Biochemist: The target is 7,8-dihydroneopterin aldolase from Alphaproteobacteria: MKQKIFIENFKTFASIGVYEHEKKDKQEIIINLEIILKKNKNLILDKLNNVSDYGQFRKIILNVIDFTHYNLLETLCDEIVKKIIKIDSVKKVKIKITKPKAFKDCEVSVQFSNN

The starting binder is a nanobody of 116 residues: EVQLVESGGGLVQAGGSLGLSCSASGLLVKNNAMGWYRQAPGKQREFVARIYNDGVLNYADTVKGRFTISRDNAKNTVYLQMNSLKPEDTAVYYCSSLTEDDNRYWGQGTLVTVSS

Predicted starting complex, target first:
């Protein structure tokens, strides 16, 4: 059985950018995460461990954001993907991070995946 | 074993100042993200200030311009200087550390009471 987990339109604030004012204030970002789980996950037991599958991904995102300032969105994407792919049940990860206020007239996004 | 020990809490008059410190052992403050959070009675714990592992500072909007976070790497200690205190700042203040390996640690907290 193939299972996908989505975290959609996760709005948060992160310290991102190369300019000094970007180091003083957080910027709004929007995170969209798609995770493909490995086959044969046993869903018939209907058991929840201490950390739910979707709860742990959200927590990883917040911890990566809280650890350091990032000069590039690409670096933030890469760090999140690296940590999520280490989870035994995870087969594939796709992440898109958007800066909705990057310009007055458009948004900027970066997308990473591990394949 | 990681331990974070807060000190400096107490009763202070509105408009006054108070300095908190957080002594860390079992990790180096220079290598980790360090922060202060607070929890008022009946409310959720909220972010106050953070110093990222690379030294970049971050504040909640409610404390910008009044609070200053700093660290002394030689003493392995993090500080929170609180100026222009308001009754709304009354809370238990918690020191927090976050490691690169996603381990988060908390102190026991120190009570700050701001009287009107």
């Amino acid at each position: 059985m193939k299972q996908k987990i989505f975290i959609e339109n996760f709005k948060t604030f992160a310290s991102i950018g190369v300019y000094e004012h970007e180091k003083k204030d957080k910027q709004e970002i929007i995170i969209n995460l798609e995770i493909i789980l490995k086959k044969n996950k046993n869903l018939i037991l209907d058991k929840l461990n201490n950390v739910s599958d979707y709860g742990q991904f959200r927590k990883i995102i917040l911890n990566v954001i809280d650890f350091t300032h990032y000069n590039l969105l690409e670096t933030l994407c890469d760090e999140i993907v690296k940590k999520i792919i280490k989870i035994d049940s995870v087969k594939k990860v796709k992440i898109k991070i958007t800066k909705p206020k990057a310009f007055k007239d458009c948004e900027v996004s970066v997308q990473f995946s591990n394949n | 074993e990681v331990q974070l020990v807060e000190s400096g809490g107490g009763l202070v008059q509105a408009g006054g100042s108070l300095g908190l410190s957080c002594s860390a052992s079992g990790l180096l403050v220079k290598n980790n993200a360090m922060g202060w959070y607070r929890q008022a009675p009946g409310k959720q714990r909220e972010f106050v200030a953070r110093i990222y592992n690379d030294g970049v500072l971050n504040y909640a909007d409610t404390v910008k311009g009044r609070f200053t976070i700093s660290r002394d790497n030689a003493k392995n200690t993090v500080y929170l200087q609180m100026n222009s205190l308001k009754p709304e700042d009354t809370a238990v203040y918690y020191c927090s550390s976050l490691t690169e390996d996603d381990n988060r640690y908390w102190g026991q907290g120190t009570l700050v009471t701001v009287s009107s």

Where do they meet?

Structural biologist: Every structure and binding effect we discuss is computed, not measured. Numbering runs sequentially along each chain, without an antibody scheme.

The site centres on the target's Asn63, Asp66 and Phe67, in a helix, and Thr68 and His69, in the following loop. Around them lie Ser15, Asp25 and several lysines: Lys23, Lys24, Lys26 and Lys83. All three of the nanobody's binding loops, CDR1, CDR2 and CDR3, touch Phe67.

Biochemist: We begin in CDR2, where Leu57 only grazes the target's Lys23 and Lys24. Assume L57M is introduced. Is binding predicted to drop?

Structural biologist: Yes, it is predicted to drop, so the starting sequence remains our working design, the one each round builds on. The variant cannot be placed reliably on the target, and leucine's faint contacts don't explain why.

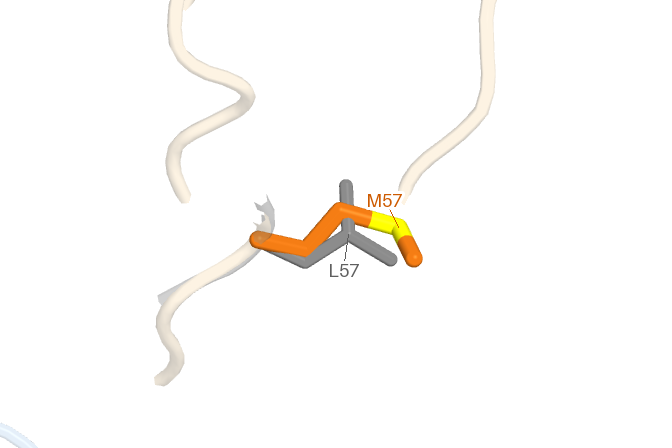
The L57M edit, with no target residue near enough to draw; close-ups show old side chains in gray, new ones in orange and target residues in blue. Only one of the repeated predictions is pictured each time, with dashes for its possible hydrogen bonds; the text goes by what most predictions agree on, which may be fewer bonds.

Biochemist: Next is A33V/L98V. Ala33 in CDR1 rests on the target's Phe67, while Leu98 in CDR3 lies against Asn63, Asp66 and Phe67. Is this variant predicted to bind worse than the working design?

Structural biologist: Yes, far worse, with no dependable pose, and neither edit is kept. Valine adds bulk at one position and shortens the reach at the other. Either could spoil the fit around Phe67.

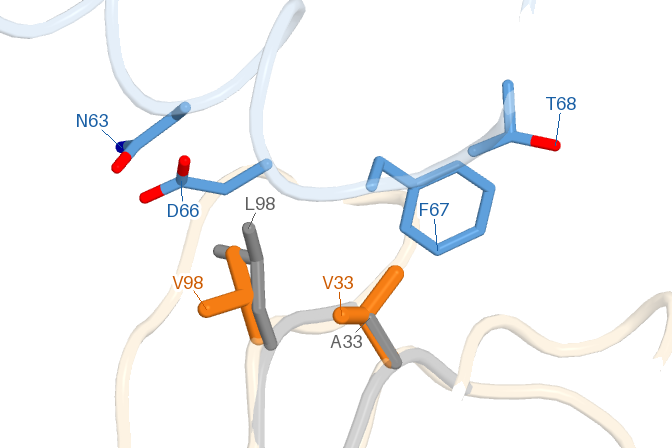
A33V/L98V overlaid on the earlier pose, beside target Asn63, Asp66, Phe67 and Thr68.

Biochemist: Asn31 in CDR1 brushes the target's Phe67. Asn53 in CDR2 packs against that residue, shares a backbone-to-backbone hydrogen bond with it, and also bonds to Thr68. Should I expect N31I/N53Q to leave binding intact, or change it?

Structural biologist: Expect a large change for the worse, so both asparagines stay. No trustworthy pose emerges. The longer glutamine might disturb those hydrogen bonds, but isoleucine could equally be unsettling CDR1.

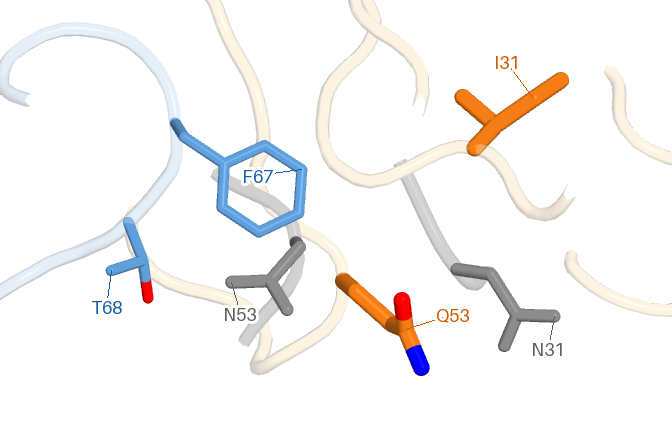
N31I/N53Q overlaid on the earlier pose, with target Phe67 and Thr68.

Biochemist: N53V alone replaces that same neighbour of the target's Phe67 and Thr68. Does it weaken predicted binding?

Structural biologist: No, modelled binding looks unaffected, and the edit is not adopted. Val53 keeps the backbone bond to Phe67 and sits against both Phe67 and Thr68. The hydrogen bond to Thr68 therefore seems replaceable by packing.

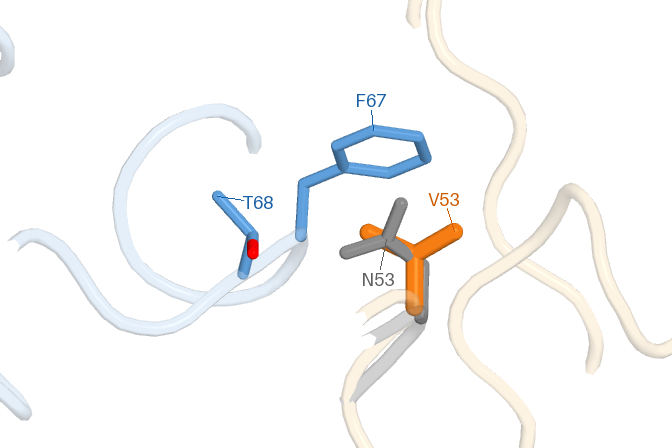
N53V beside target Phe67 and Thr68.

Biochemist: Asn58 in CDR2 leans on the target's Lys26 and hydrogen-bonds to it. Suppose N58F is introduced. Is binding predicted to fall?

Structural biologist: Yes, it is predicted to fall, and Asn58 stays. The pose is uncertain, but a bulky ring with no hydrogen-bonding group is plausibly a poor partner for the lysine's charged tip.

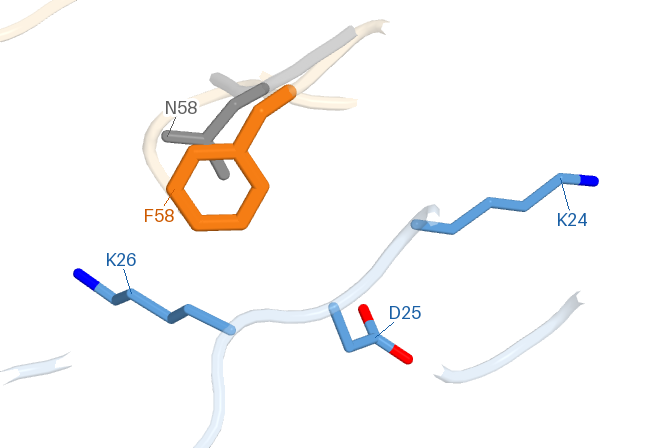
N58F with target Lys24, Asp25 and Lys26.

Biochemist: L57N/N58Y alters that Lys26 contact together with Leu57, which skims the target's Lys23 and Lys24. Is its computed binding worse than the working design's?

Structural biologist: Yes, the prediction is much worse, and the pair is dropped. There is no reliable pose to inspect. Both variants with a ring at binder position 58 fare poorly, suggesting that bulk is unwelcome, though Asn57 may contribute here.

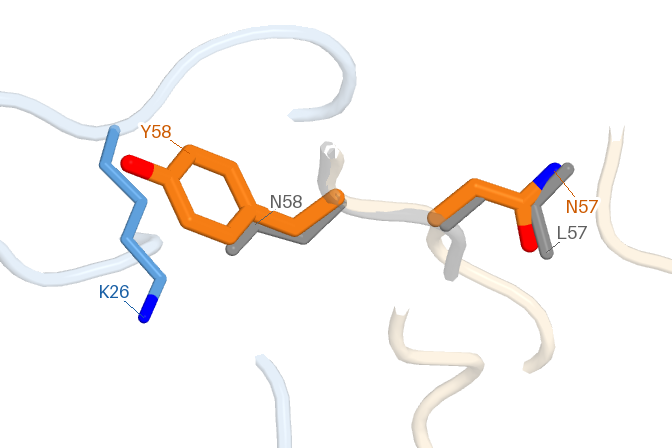
L57N/N58Y with target Lys26.

Biochemist: Val56 in CDR2 touches the target's Lys23 and His69. Asp102 in CDR3 contacts the target's Asn63 and Lys83, forming a salt bridge with the lysine. Should I expect V56A/D102P to preserve binding or alter it?

Structural biologist: It alters predicted binding sharply for the worse, so the working design stands. The variant has no convincing placement. Alanine may give up useful packing, while proline removes a charge and constrains the backbone, but their effects can't be separated.

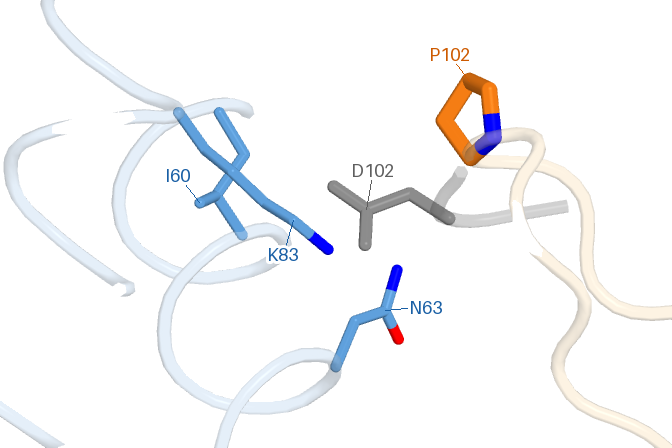
D102P from V56A/D102P, overlaid on the earlier pose with target Ile60, Asn63 and Lys83.

Biochemist: In CDR2, Arg50 forms a salt bridge with the target's Asp66, though it also lies near the like-charged Lys26. Tyr52 of the binder spans the target's Ser15, Asp66, Phe67 and Thr68. Does R50T/Y52Q weaken modelled binding?

Structural biologist: Yes, it does, and neither edit carries forward. The nanobody adopts a different pose, with Thr50 against Phe67 and Thr68, hydrogen-bonded to the latter, and Gln52 touching only Phe67. The two large side chains, or one of them, may help set the original orientation.

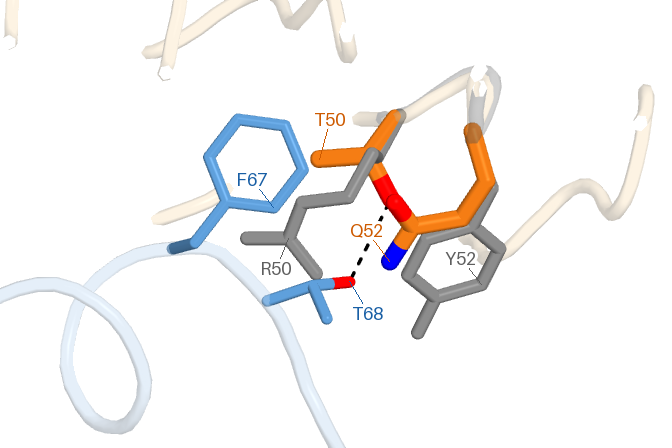
R50T/Y52Q with target Phe67 and Thr68, the earlier binder overlaid on the variant's pose.

Biochemist: Asp54 in CDR2 makes only glancing contact with the target's Thr68 and His69. Assume D54N is made. Is binding predicted to drop?

Structural biologist: No, it's predicted to rise, and D54N enters the working design. Asn54 hydrogen-bonds to Thr68 and to the backbone of His69. Asparagine is about the size of aspartate, but its neutral amide can donate hydrogen bonds as well as accept them, which probably suits this target loop.

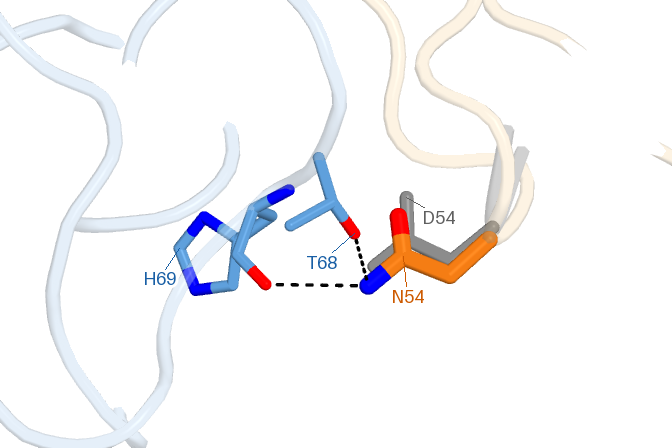
D54N with target Thr68 and His69.

Biochemist: R50I replaces the arginine paired with the target's Asp66 and close to Lys26. Is this variant predicted to bind worse than the updated working design?

Structural biologist: No, they're comparable, and Arg50 is retained. Ile50 hardly reaches Asp66, and the binder's Asn58 switches its hydrogen bond from the target's Lys26 to Ser15. Losing the salt bridge may be offset by relieving the repulsion from Lys26.

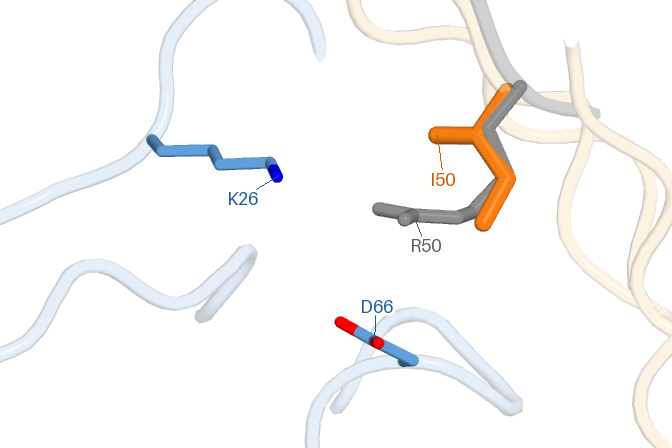
R50I with target Lys26 and Asp66.

Biochemist: Y52L changes only the tyrosine covering the target's Ser15, Asp66, Phe67 and Thr68. Should I expect binding to hold or change?

Structural biologist: Expect it to change for the worse, so Tyr52 stays. Leu52 keeps Phe67 and Thr68 and picks up His69, but loses Ser15 and Asp66. The bond from the binder's Asn58 to the target's Lys26 also goes. Tyrosine's long, flat side chain probably covers this surface in a way leucine cannot.

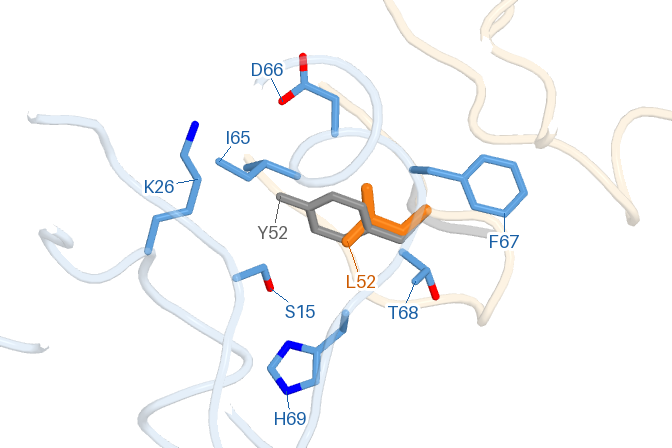
Y52L among target Ser15, Lys26, Asp66, Phe67, Thr68 and His69.

Biochemist: In CDR3, Glu100 rests on the target's Phe67 and has a backbone hydrogen bond with Lys83, the lysine that also pairs with the binder's Asp102. Does E100R/D102T weaken predicted binding?

Structural biologist: No, it strengthens it in the prediction, and both edits join the working design. Arg100 still lies on Phe67, while Thr102 packs against the target's Asn63 and makes a backbone hydrogen bond with it. The Lys83 links disappear, as does the bond from the binder's Asn58 to the target's Lys26. Shedding two negative charges or settling against the helix might help, but neither edit can be credited alone.

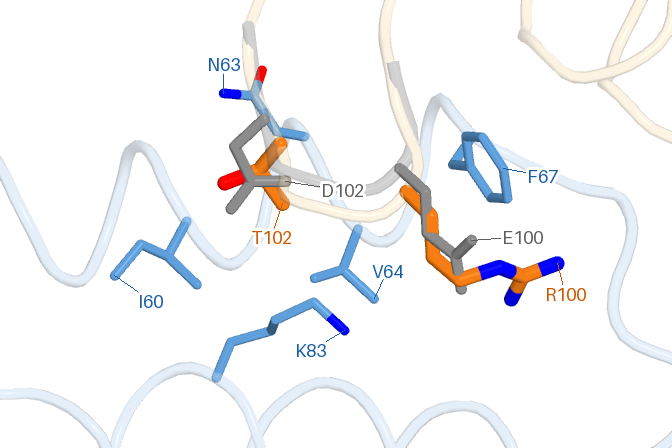
E100R/D102T with target Ile60, Asn63, Val64, Phe67 and Lys83.

Biochemist: Back in CDR1, Ala33 sits against the target's Phe67. If A33M is introduced, is binding predicted to drop?

Structural biologist: Yes, a steep drop is predicted, and alanine stays. Met33 still touches Phe67, and the binder's Tyr52 gains contact with the target's His69. However, the binder's Asn53 loses its backbone bond to Phe67, and Arg50 parts from the target's Asp66. The extra bulk seems to push CDR2 out of position, and a tight space would also fit the earlier round containing A33V.

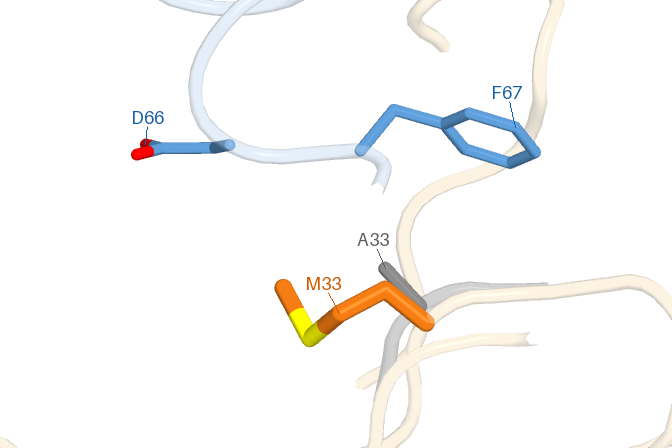
A33M with target Asp66 and Phe67.

Biochemist: The binder's Asn58 now touches the target's Lys26 without a hydrogen bond. Is the N58D variant expected to bind worse than the working design?

Structural biologist: No, it's predicted to bind better, and N58D is carried forward. Asp58 keeps the packing and adds a salt bridge to Lys26. Unlike the aromatic replacements, it offers a complementary charge with almost no change in size, which likely explains the gain.

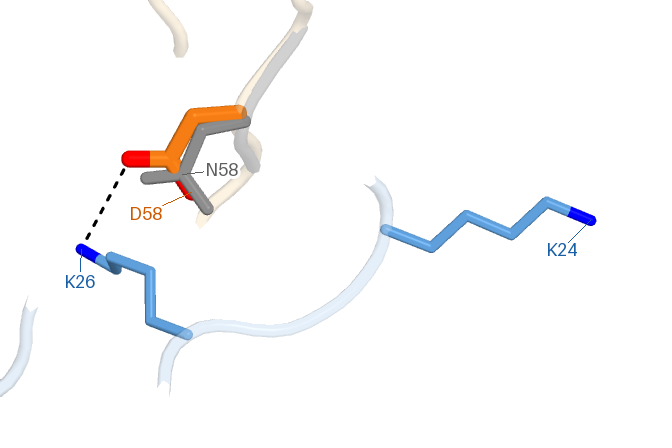
N58D with target Lys24 and Lys26.

Biochemist: The binder's Tyr52 still spans the target's Ser15 and Asp66 through Thr68, while Thr102 meets the target's Asn63. Should I expect Y52I/T102E to leave binding intact, or change it?

Structural biologist: Predicted binding becomes far worse, with no credible pose, so both edits are discarded. Losing the ring is a plausible cause, given Y52L, but putting an acidic residue back at position 102 may also matter.

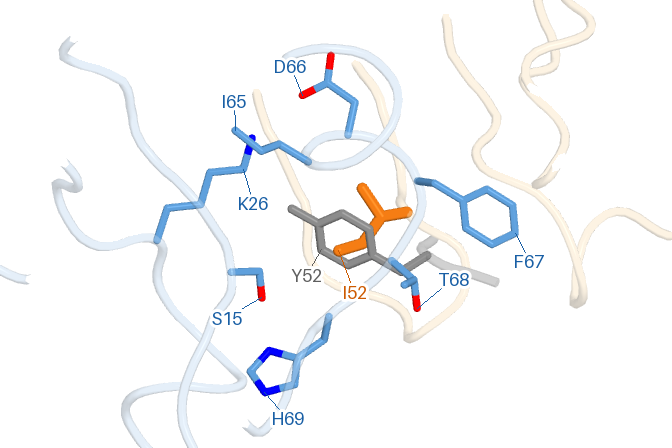
Y52I from Y52I/T102E, among target Ser15, Asp66, Phe67, Thr68 and their neighbours.

Biochemist: Arg100 in CDR3 lies on the target's Phe67. Does R100K weaken computed binding?

Structural biologist: No, it looks unaffected in the prediction, and arginine remains. Lys100 makes the same contact. Both have a long hydrocarbon stem and a positive tip, so they probably serve alike beside the ring.

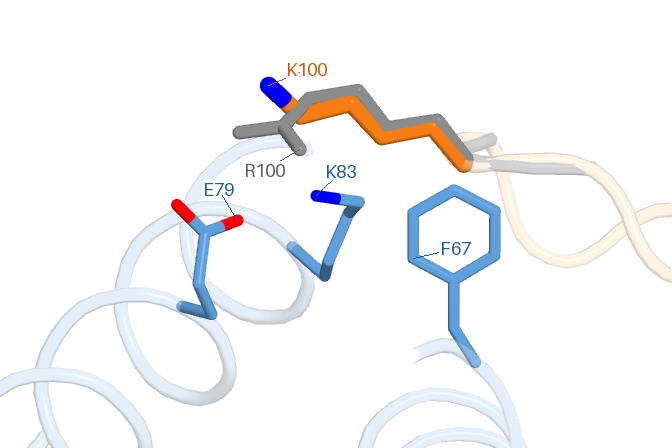
R100K with target Phe67, Glu79 and Lys83.

Biochemist: Arg104 in CDR3 has a salt bridge to the target's Asp66. Assume R104T is introduced. Is binding predicted to drop?

Structural biologist: No, it's predicted to stay level, and the working design is unchanged. Thr104 loses the bridge and only brushes the target's Asn63. That charge pair apparently adds little, perhaps because Asp66 also has the binder's Arg50 as a partner.

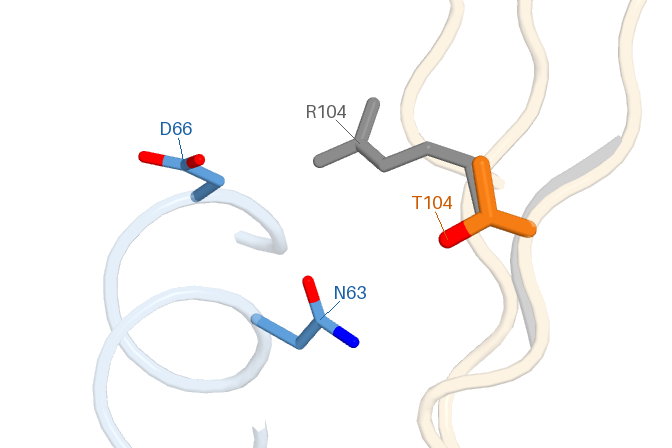
R104T with target Asn63 and Asp66.

Biochemist: Which design comes out best overall?

Structural biologist: The one carrying D54N/N58D/E100R/D102T. It is predicted to bind far better than the start, and its interface is modelled with confidence: EVQLVESGGGLVQAGGSLGLSCSASGLLVKNNAMGWYRQAPGKQREFVARIYNNGVLDYADTVKGRFTISRDNAKNTVYLQMNSLKPEDTAVYYCSSLTRDTNRYWGQGTLVTVSS

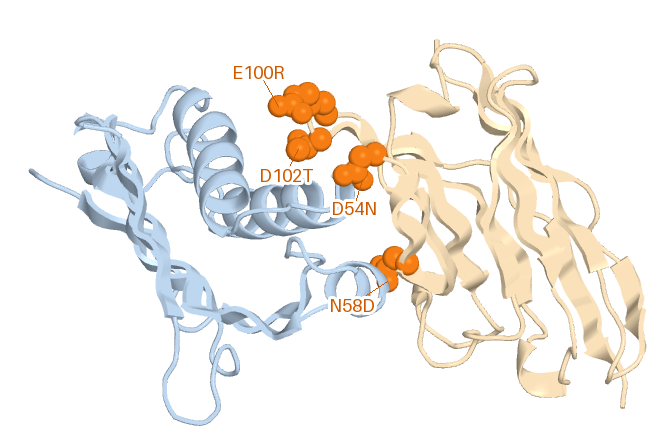
The final complex, with the target in pale blue, the binder in pale orange and the side chains that differ from the start as orange spheres.

Biochemist: So what does this target want from a binder?

Structural biologist: The predictions favor a close fit around the target's Phe67, built from a small Ala33, an aromatic Tyr52, a backbone hydrogen bond from position 53 and packing from Leu98. Around that core they favor compact polar partners: a neutral amide at binder position 54 for the target's Thr68 and His69, and a carboxylate at 58 for its Lys26. In CDR3, they favor arginine or lysine at 100 together with threonine at 102.

Salt bridges appear unequal in value. Either Arg50 or Arg104 of the binder can give up its bridge at little predicted cost, though losing both is untested, as is the bridge from framework Lys64 to the target's Asp25. The predictions argue against bulk at binder position 33, rings at 58, smaller replacements for Tyr52, and assuming that a residue with faint contacts, such as Leu57, is free to change.